A binder for this site on phosphoserine phosphatase from Methanosarcina siciliae faces a mixed surface. The target's helices set greasy isoleucines, valines and leucines among acidic and basic side chains, so covering a hydrophobic patch also means lying next to charges. All structures and binding effects described here come from computation, not from measurement.

Target sequence: MRNIELASQLVAAQAEKNEIKNSLKTDSGNQEIILKKIEKMTNTINEKSEAVDSIPEGLTATEVAVVRIARQDEIERIKLEKQRLRDLLGVE

Starting binder, with two helices and 63 residues: SKIEKILDLMEKYGDKRSEIVDKIVEAVIENKGSEPNEEKISELLEDLQEFNEDYPELIDELL

Structure prediction before any mutation:
Amino acid sequence: MRNIELASQLVAAQAEKNEIKNSLKTDSGNQEIILKKIEKMTNTINEKSEAVDSIPEGLTATEVAVVRIARQDEIERIKLEKQRLRDLLGVE
Amino acid sequence: SKIEKILDLMEKYGDKRSEIVDKIVEAVIENKGSEPNEEKISELLEDLQEFNEDYPELIDELL
């Protein structure tokens, strides 16, 4: 139920996408909000990257590989979302 | 503002997805070299897949 509610909110937000994109071109306050989010995401990426190899002893090679892959996959997801926010600002 | 609400929704989505991934990692680590609990890990992977099916295009399309 809670996941369905979040999906409905995202659908409603998507319908306003063009207004949001246009507001970002003319509103430095909105630009600053996105820039602060990008900074937070950068910090999260750095923290997760430092923790990728924090794996207890006693795991098999396969288990170590699964843990590293799962953590790296999360890092890559966050990097992609960060890049989408940078693209939204038109910065690069 | 509208952009703050959208960024909050993206954060909630990412937090929920990260929670599922963290549970998968925890389940693997709890095996400690024993026979993997394939049913527990498979259930968590199904949860992640179901979550990704419900939300993934919405995040991409918001941005």
């Amino acid at each position: 139920m809670r996941n369905i509610e979040l999906a409905s909110q995202l659908v409603a937000a998507q319908a306003e996408k063009n207004e949001i994109k246009n507001s970002l071109k003319t509103d430095s306050g909105n630009q600053e909000i996105i820039l602060k989010k990008i900074e937070k995401m950068t910090n999260t990426i750095n923290e997760k990257s430092e923790a990728v190899d924090s794996i207890p002893e006693g795991l098999t090679a396969t288990e170590v590989a699964v843990v590293r892959i799962a953590r790296q996959d999360e890092i890559e997801r966050i990097k992609l979302e960060k890049q989408r926010l940078r693209d939204l600002l038109g910065v690069e | 503002s509208k952009i703050e609400k959208i960024l909050d929704l993206m954060e909630k989505y990412g937090d929920k997805r990260s929670e599922i991934v963290d549970k998968i990692v925890e389940a693997v680590i709890e095996n400690k070299g024993s026979e993997p609990n394939e049913e527990k890990i498979s259930e968590l992977l199904e949860d992640l897949q179901e979550f990704n099916e419900d939300y993934p295009e919405l995040i991409d399309e918001l941005l």

Every swap is made in the binder. Each round is compared with the reference, the best design so far, which is initially the starting binder.

Round 1 is L62Y, near the end of the second helix, where leucine rests against target Ala13 and Gln14. The modelled interface deteriorates. Tyrosine keeps Gln14 and gains packing and a backbone hydrogen bond with target Lys17, but Ala13 is lost, along with contacts from binder Leu58 and Glu61. The ring may displace its neighbours.

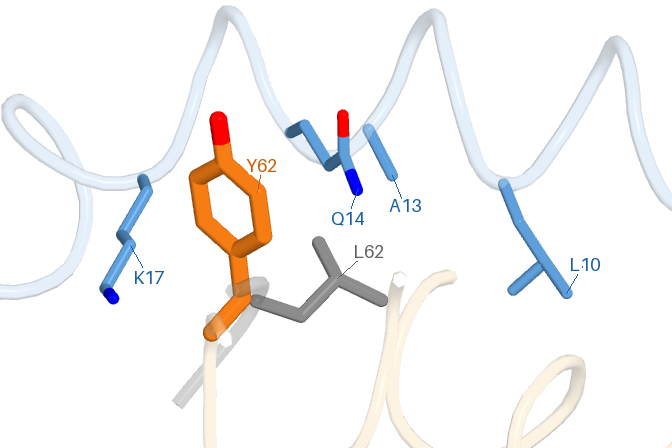
L62Y, with the old side chain in gray, the new one in orange and target Leu10, Ala13, Gln14 and Lys17 in blue. Dashes in these pictures mark polar contacts in a single prediction; some don't hold up in repeat predictions, and the text doesn't count them.

Round 2 brings E11Q+S18D+V28F to the first helix. Glu11 forms salt bridges with target Lys37 and Lys40, Ser18 hydrogen-bonds to target Glu74 and Arg77, and Val28 touches target Glu63 and Val67. Together the swaps make the modelled interface deteriorate. Gln11 keeps only a hydrogen bond to Lys37, while Asp18 pairs with target Lys48 but sits near the like-charged Glu74. These electrostatic costs may outweigh Phe28's added reach to target Leu59 and Val66.

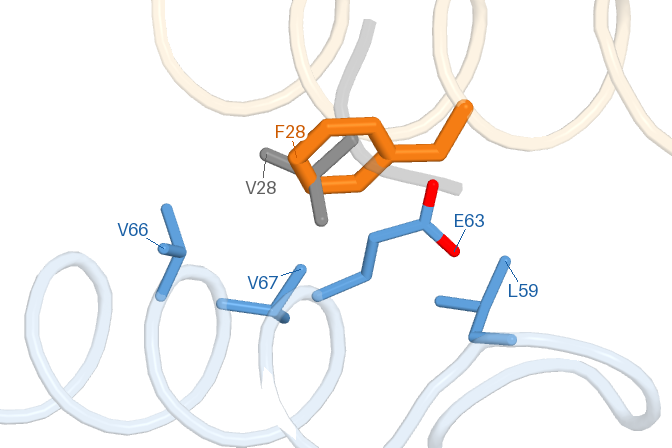
V28F beside target Leu59, Glu63, Val66 and Val67.

In round 3, K2Y+S34D+D54E, the old Lys2 lies against target Glu16 and pairs with target Glu19. Loop residue Ser34 grazes target Glu63, and Asp54 has no lasting partner. The modelled interface deteriorates sharply, leaving no reliable pose. Removing a positive charge and adding a negative one, both near target acids, is a plausible cause.

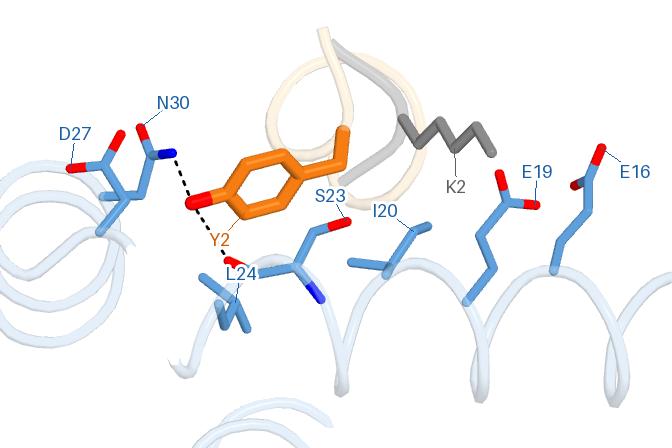
K2Y, with nearby target residues including Glu16, Glu19 and Ile20.

Round 4 makes E11V alone, at the glutamate that bridges target Lys37 and Lys40. The modelled interface deteriorates severely, and the binder cannot be placed with confidence. Valine offers the lysines no countercharge, which suggests that this pairing helps anchor the helix.

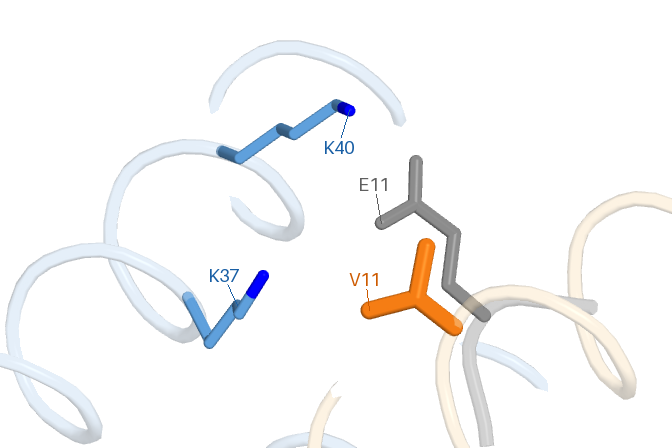
E11V next to target Lys37 and Lys40.

Round 5 combines I3N+R17N+V21R. Ile3 nestles among target Ile20, Asn30, Ile33 and Ile34; Arg17 pairs with target Asp73 and Glu74, close to the like-charged Arg77; and Val21 meets target Ala70 and Glu74. The modelled interface deteriorates so far that no dependable pose emerges. Two hydrophobic contacts turn polar and an ion-pairing residue goes, so any of the three could be responsible.

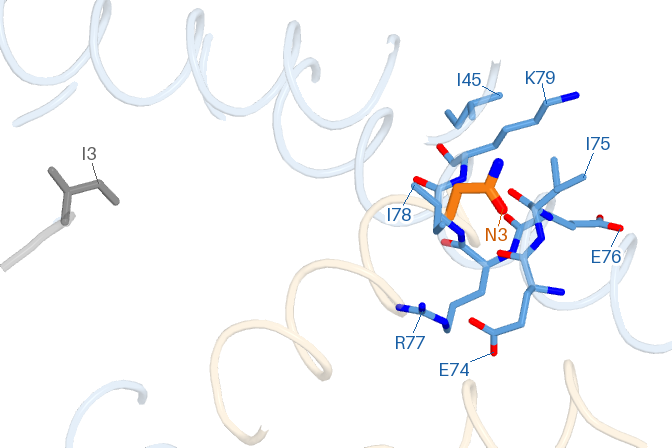
I3N, with the variant laid onto the earlier design's pose, near target residues including Glu74, Ile75, Arg77 and Ile78.

Round 6 is I3V+L7V+I59L. Ile3 occupies the patch around target Ile33 and Ile34, Leu7 touches those two plus target Lys37 and Leu85, and Ile59 lies on target Leu10. The modelled interface improves, and this design becomes the reference. Val3 gives up Ile20, Val7 touches only Lys37, and Leu59 lies against target Glu81 and Arg84. Binder Met10 now reaches Leu85, and Ser18 hydrogen-bonds to target Lys48. Smaller side chains may let the first helix settle differently, though no swap can be credited individually.

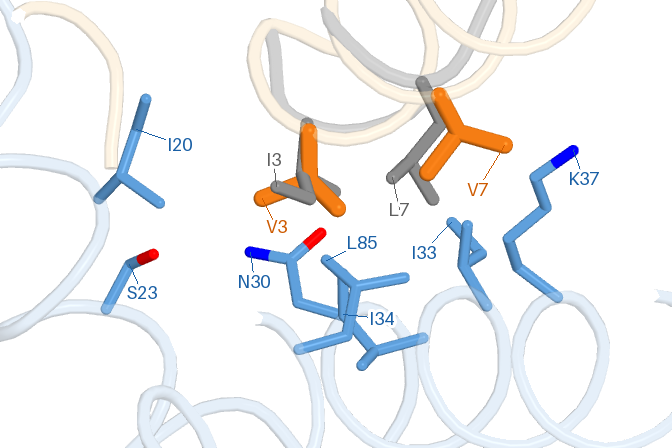
I3V+L7V among target residues including Ile20, Ile33, Ile34, Lys37 and Leu85.

Round 7, E4V, replaces a glutamate that leans on target Ile33. The modelled interface deteriorates markedly. Valine still touches Ile33, but farther along, binder Arg17 trades target Glu81 for Asp73 and Glu74, and Ser18 loses its hydrogen bond. The helix seems to shift, for reasons the local contact does not reveal.

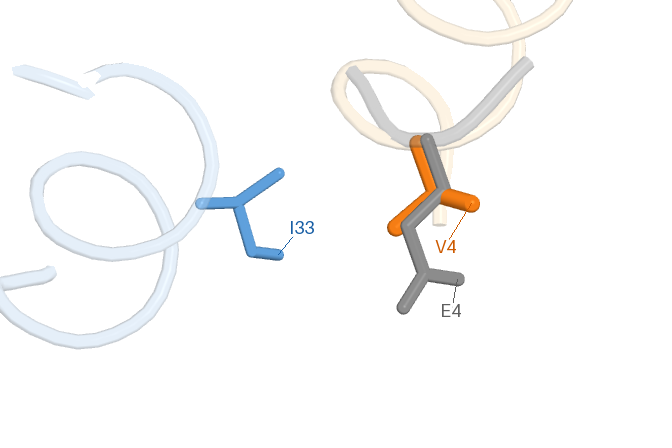
E4V beside target Ile33.

In round 8, E50V changes a second-helix residue that only brushes target Asn3. The modelled interface deteriorates. Valine finds no steady partner, and binder Lys32 leaves target Gly58. The contacts offer little explanation, although valine is generally a poorer helix former than glutamate.

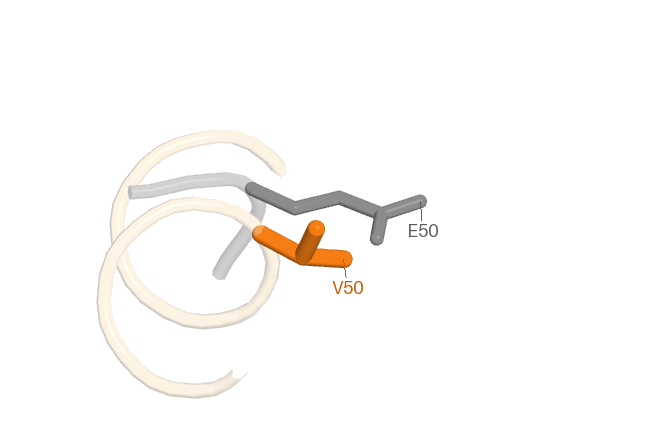
E50V, with no target residue close enough to be drawn.

Round 9 tries L9N, where leucine touches target Gln9. Here the modelled interface deteriorates. Asparagine makes no lasting contact, and binder Ser18 and Lys32 lose their partners. Leucine may supply both a useful edge contact and support for the helix.

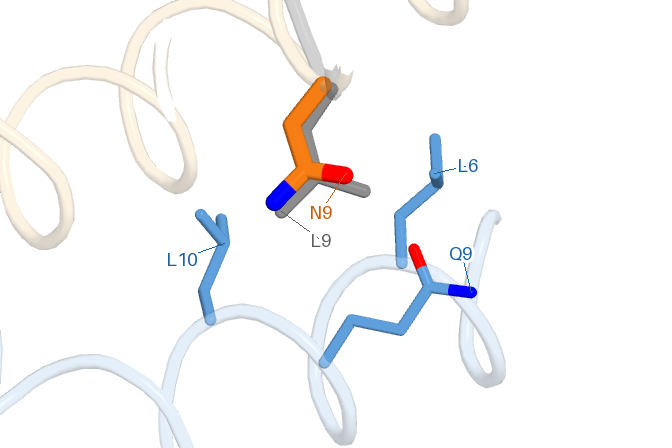
L9N near target Leu6, Gln9 and Leu10.

Round 10 is L9M+R17M+P56A. Leu9 touches target Gln9, Arg17 rests on target Glu74 and pairs with Glu81, and Pro56 skims target Arg77 and Arg84. The combination makes the modelled interface deteriorate. Met9 loses Gln9 despite being hydrophobic, Ala56 just grazes Arg77, and Met17 lies along Glu74 and Arg77 without a salt bridge. The missing charge is one likely cost.

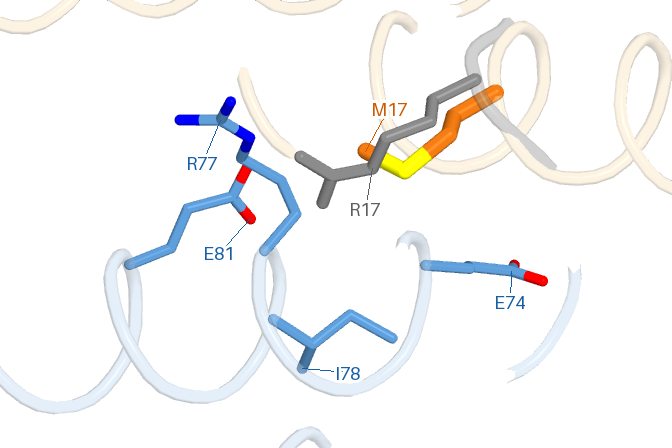
R17M among target Glu74, Arg77, Ile78 and Glu81.

With E11Y, round 11 returns to the glutamate that lies against and pairs with target Lys37 and Lys40. The modelled interface deteriorates steeply. Tyrosine leans on Lys37 and hydrogen-bonds to its backbone, but both salt bridges vanish, and binder Val3 loses target Ile33. A hydrogen bond apparently cannot replace the charge.

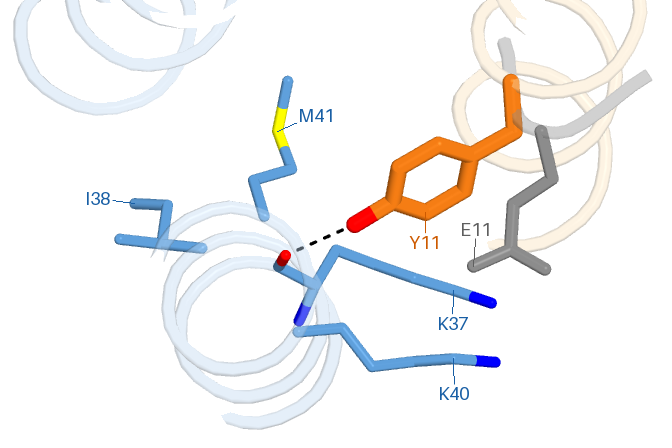
E11Y with target Lys37, Ile38, Lys40 and Met41.

Round 12, L58D+E61F+L62N, alters three second-helix residues that touch target Ala7, Gln14 and Ala13, respectively. The modelled interface deteriorates. Phe61 finds target Ile20, Leu85 and Leu88, but Asp58 scarcely reaches target Arg84 and Asn62 has no steady contact. The new hydrophobic packing may not repay the loss of two leucines.

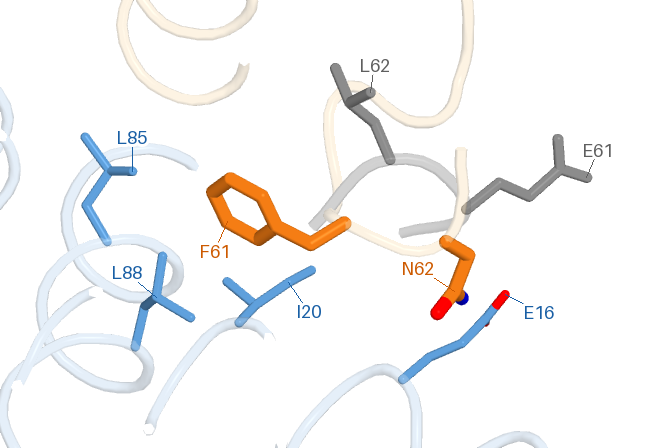
E61F+L62N, with the old binder laid onto the new pose, near target Glu16, Ile20, Leu85 and Leu88.

In round 13, V25I adds one carbon to a valine seated on target Val67 and Arg71. The modelled interface deteriorates. Isoleucine keeps both and adds target Ala70, yet binder Arg17 and Ser18 change partners and Val21 loses Arg71. The extra bulk probably nudges the helix out of place.

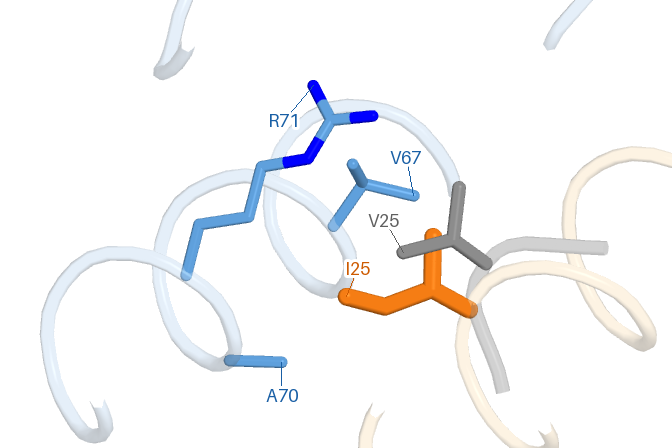
V25I against target Val67, Ala70 and Arg71.

Round 14 makes L9S, at the leucine beside target Gln9. The modelled interface again deteriorates. Serine has no stable contact, and binder Glu11 comes away from target Lys37. All three replacements at position 9 lose Gln9, so leucine's shape may matter as well as its hydrophobicity.

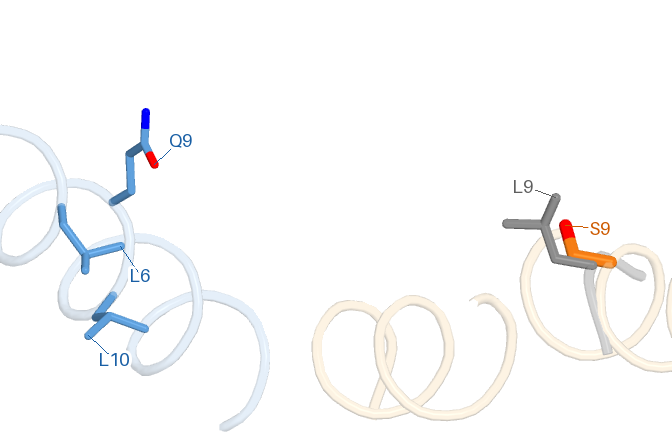
L9S near target Leu6, Gln9 and Leu10.

Round 15 joins V3I+D54N+E61L. Val3 contacts target Asn30, Ile33 and Ile34, Asp54 grazes target Asn3, and Glu61 rests on target Gln14. The modelled interface deteriorates greatly. Ile3 extends to target Ile20 and Leu24, Asn54 brushes target Ala7, and Leu61 keeps Gln14, while binder Ser18 and Val21 lose target Lys48 and Arg71. Bulk at position 3 could be shifting the helix, but two acids disappear at the same time.

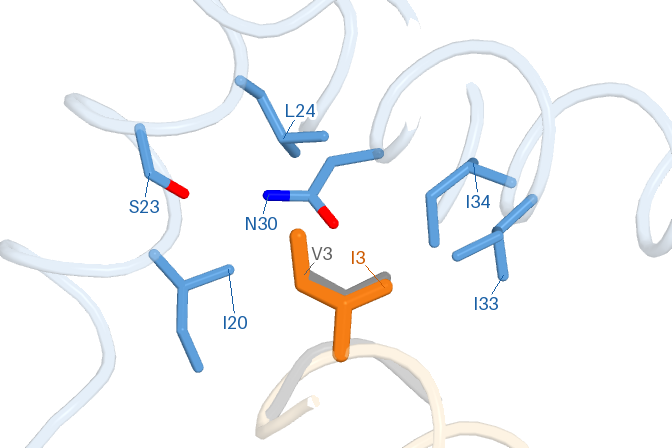
V3I among target Ile20, Ser23, Leu24, Asn30, Ile33 and Ile34.

Round 16 is V7T+R17K+F51M. Val7 sits on target Lys37, Arg17 engages target Glu74 and Glu81, and Phe51 touches target Asn3. The modelled interface deteriorates drastically, and no trustworthy pose remains. Threonine keeps valine's shape and lysine keeps arginine's charge, but added polarity, shorter reach or the loss of an aromatic ring could each matter.

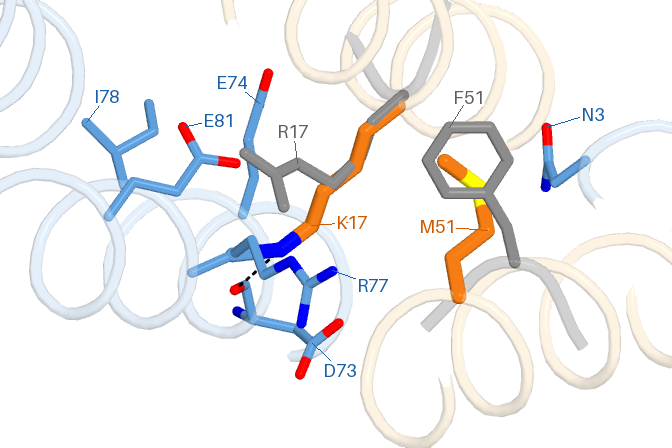
R17K+F51M, with target Asn3, Asp73, Glu74, Arg77, Ile78 and Glu81.

In round 17, V28A trims the valine that touches target Glu63 and Val67. The modelled interface improves, making this the new reference. Alanine contacts target Leu59 and Glu63, while binder Leu45 reaches target Val66 and binder Leu63 meets target Leu85. A small, helix-friendly residue probably permits a closer fit, consistent with the setback when phenylalanine is among the swaps in round 2.

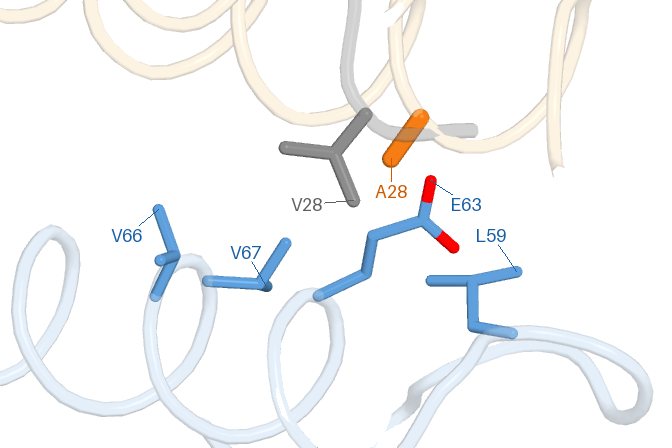
V28A beside target Leu59, Glu63, Val66 and Val67.

Round 18 tries E26D+K32P+N37S. Loop residue Lys32 rests on target Gly58, and the other two have no steady target contact. The modelled interface deteriorates substantially. Pro32 moves onto target Leu59, Ser37 hydrogen-bonds to target Glu63, and Asp26 stays unengaged, while binder Ala28 loses Glu63. A reshaped loop may disturb this end of the binder.

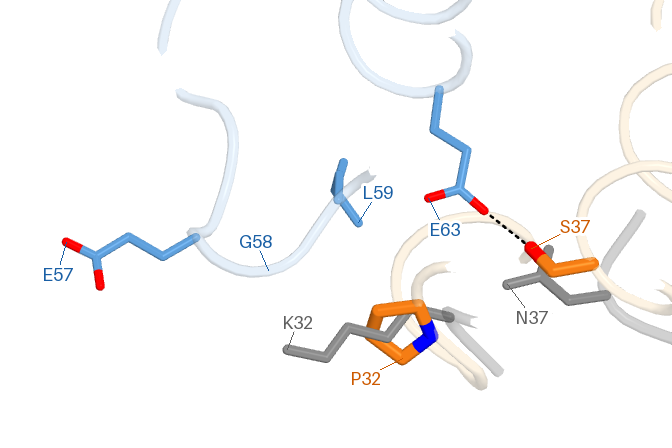
K32P+N37S near target Glu57, Gly58, Leu59 and Glu63.

Round 19 is E11D+E19D+K32P. Glu11 pairs with target Lys37 and Lys40, Glu19 has no regular partner, and Lys32 touches target Gly58. The modelled interface is essentially unchanged, and the reference stays. Asp11 keeps both salt bridges, Asp19 remains free, and Pro32 skims target Glu57 and Gly58. Charge seems to matter more than length at position 11, and proline alone is unlikely to explain round 18.

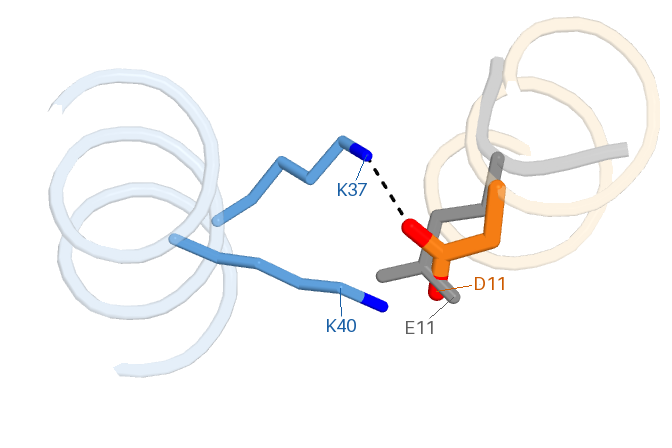
E11D facing target Lys37 and Lys40.

The best design overall is that of round 17, carrying I3V+L7V+V28A+I59L. Its modelled interface is confidently placed and greatly improved over the start.

Final binder: SKVEKIVDLMEKYGDKRSEIVDKIVEAAIENKGSEPNEEKISELLEDLQEFNEDYPELLDELL

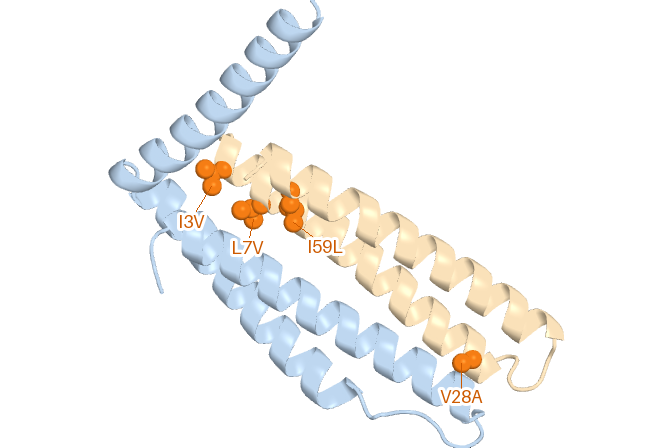
The whole final complex, with the target in pale blue, the binder in pale orange and side chains that differ from the start as orange spheres.

The predictions favor a binder whose first helix combines compact hydrophobic side chains with well-placed charges. The clearest requirement is an acid at position 11, facing target Lys37 and Lys40. Arg17 pairs with target Glu81, Lys2 with target Glu16, and Asp60 with target Arg84, although none is tested alone. Ser18 adds a hydrogen bond to target Lys48.

For packing, the predictions favor valines at 3 and 7 by target Ile33, valines at 21 and 25 along the stretch from target Val67 to Glu74, and alanine at 28 against target Leu59 and Glu63. Binder Met10 and Leu63 cover target Leu85, and binder Leu59 lies on target Glu81. Glu4, Leu9, Glu50 and Leu62 of the binder are best kept, since every single swap there harms the modelled interface. The changes to avoid are neutralizing position 11, replacing surface glutamates with valine, and enlarging a side chain merely to touch more of the target.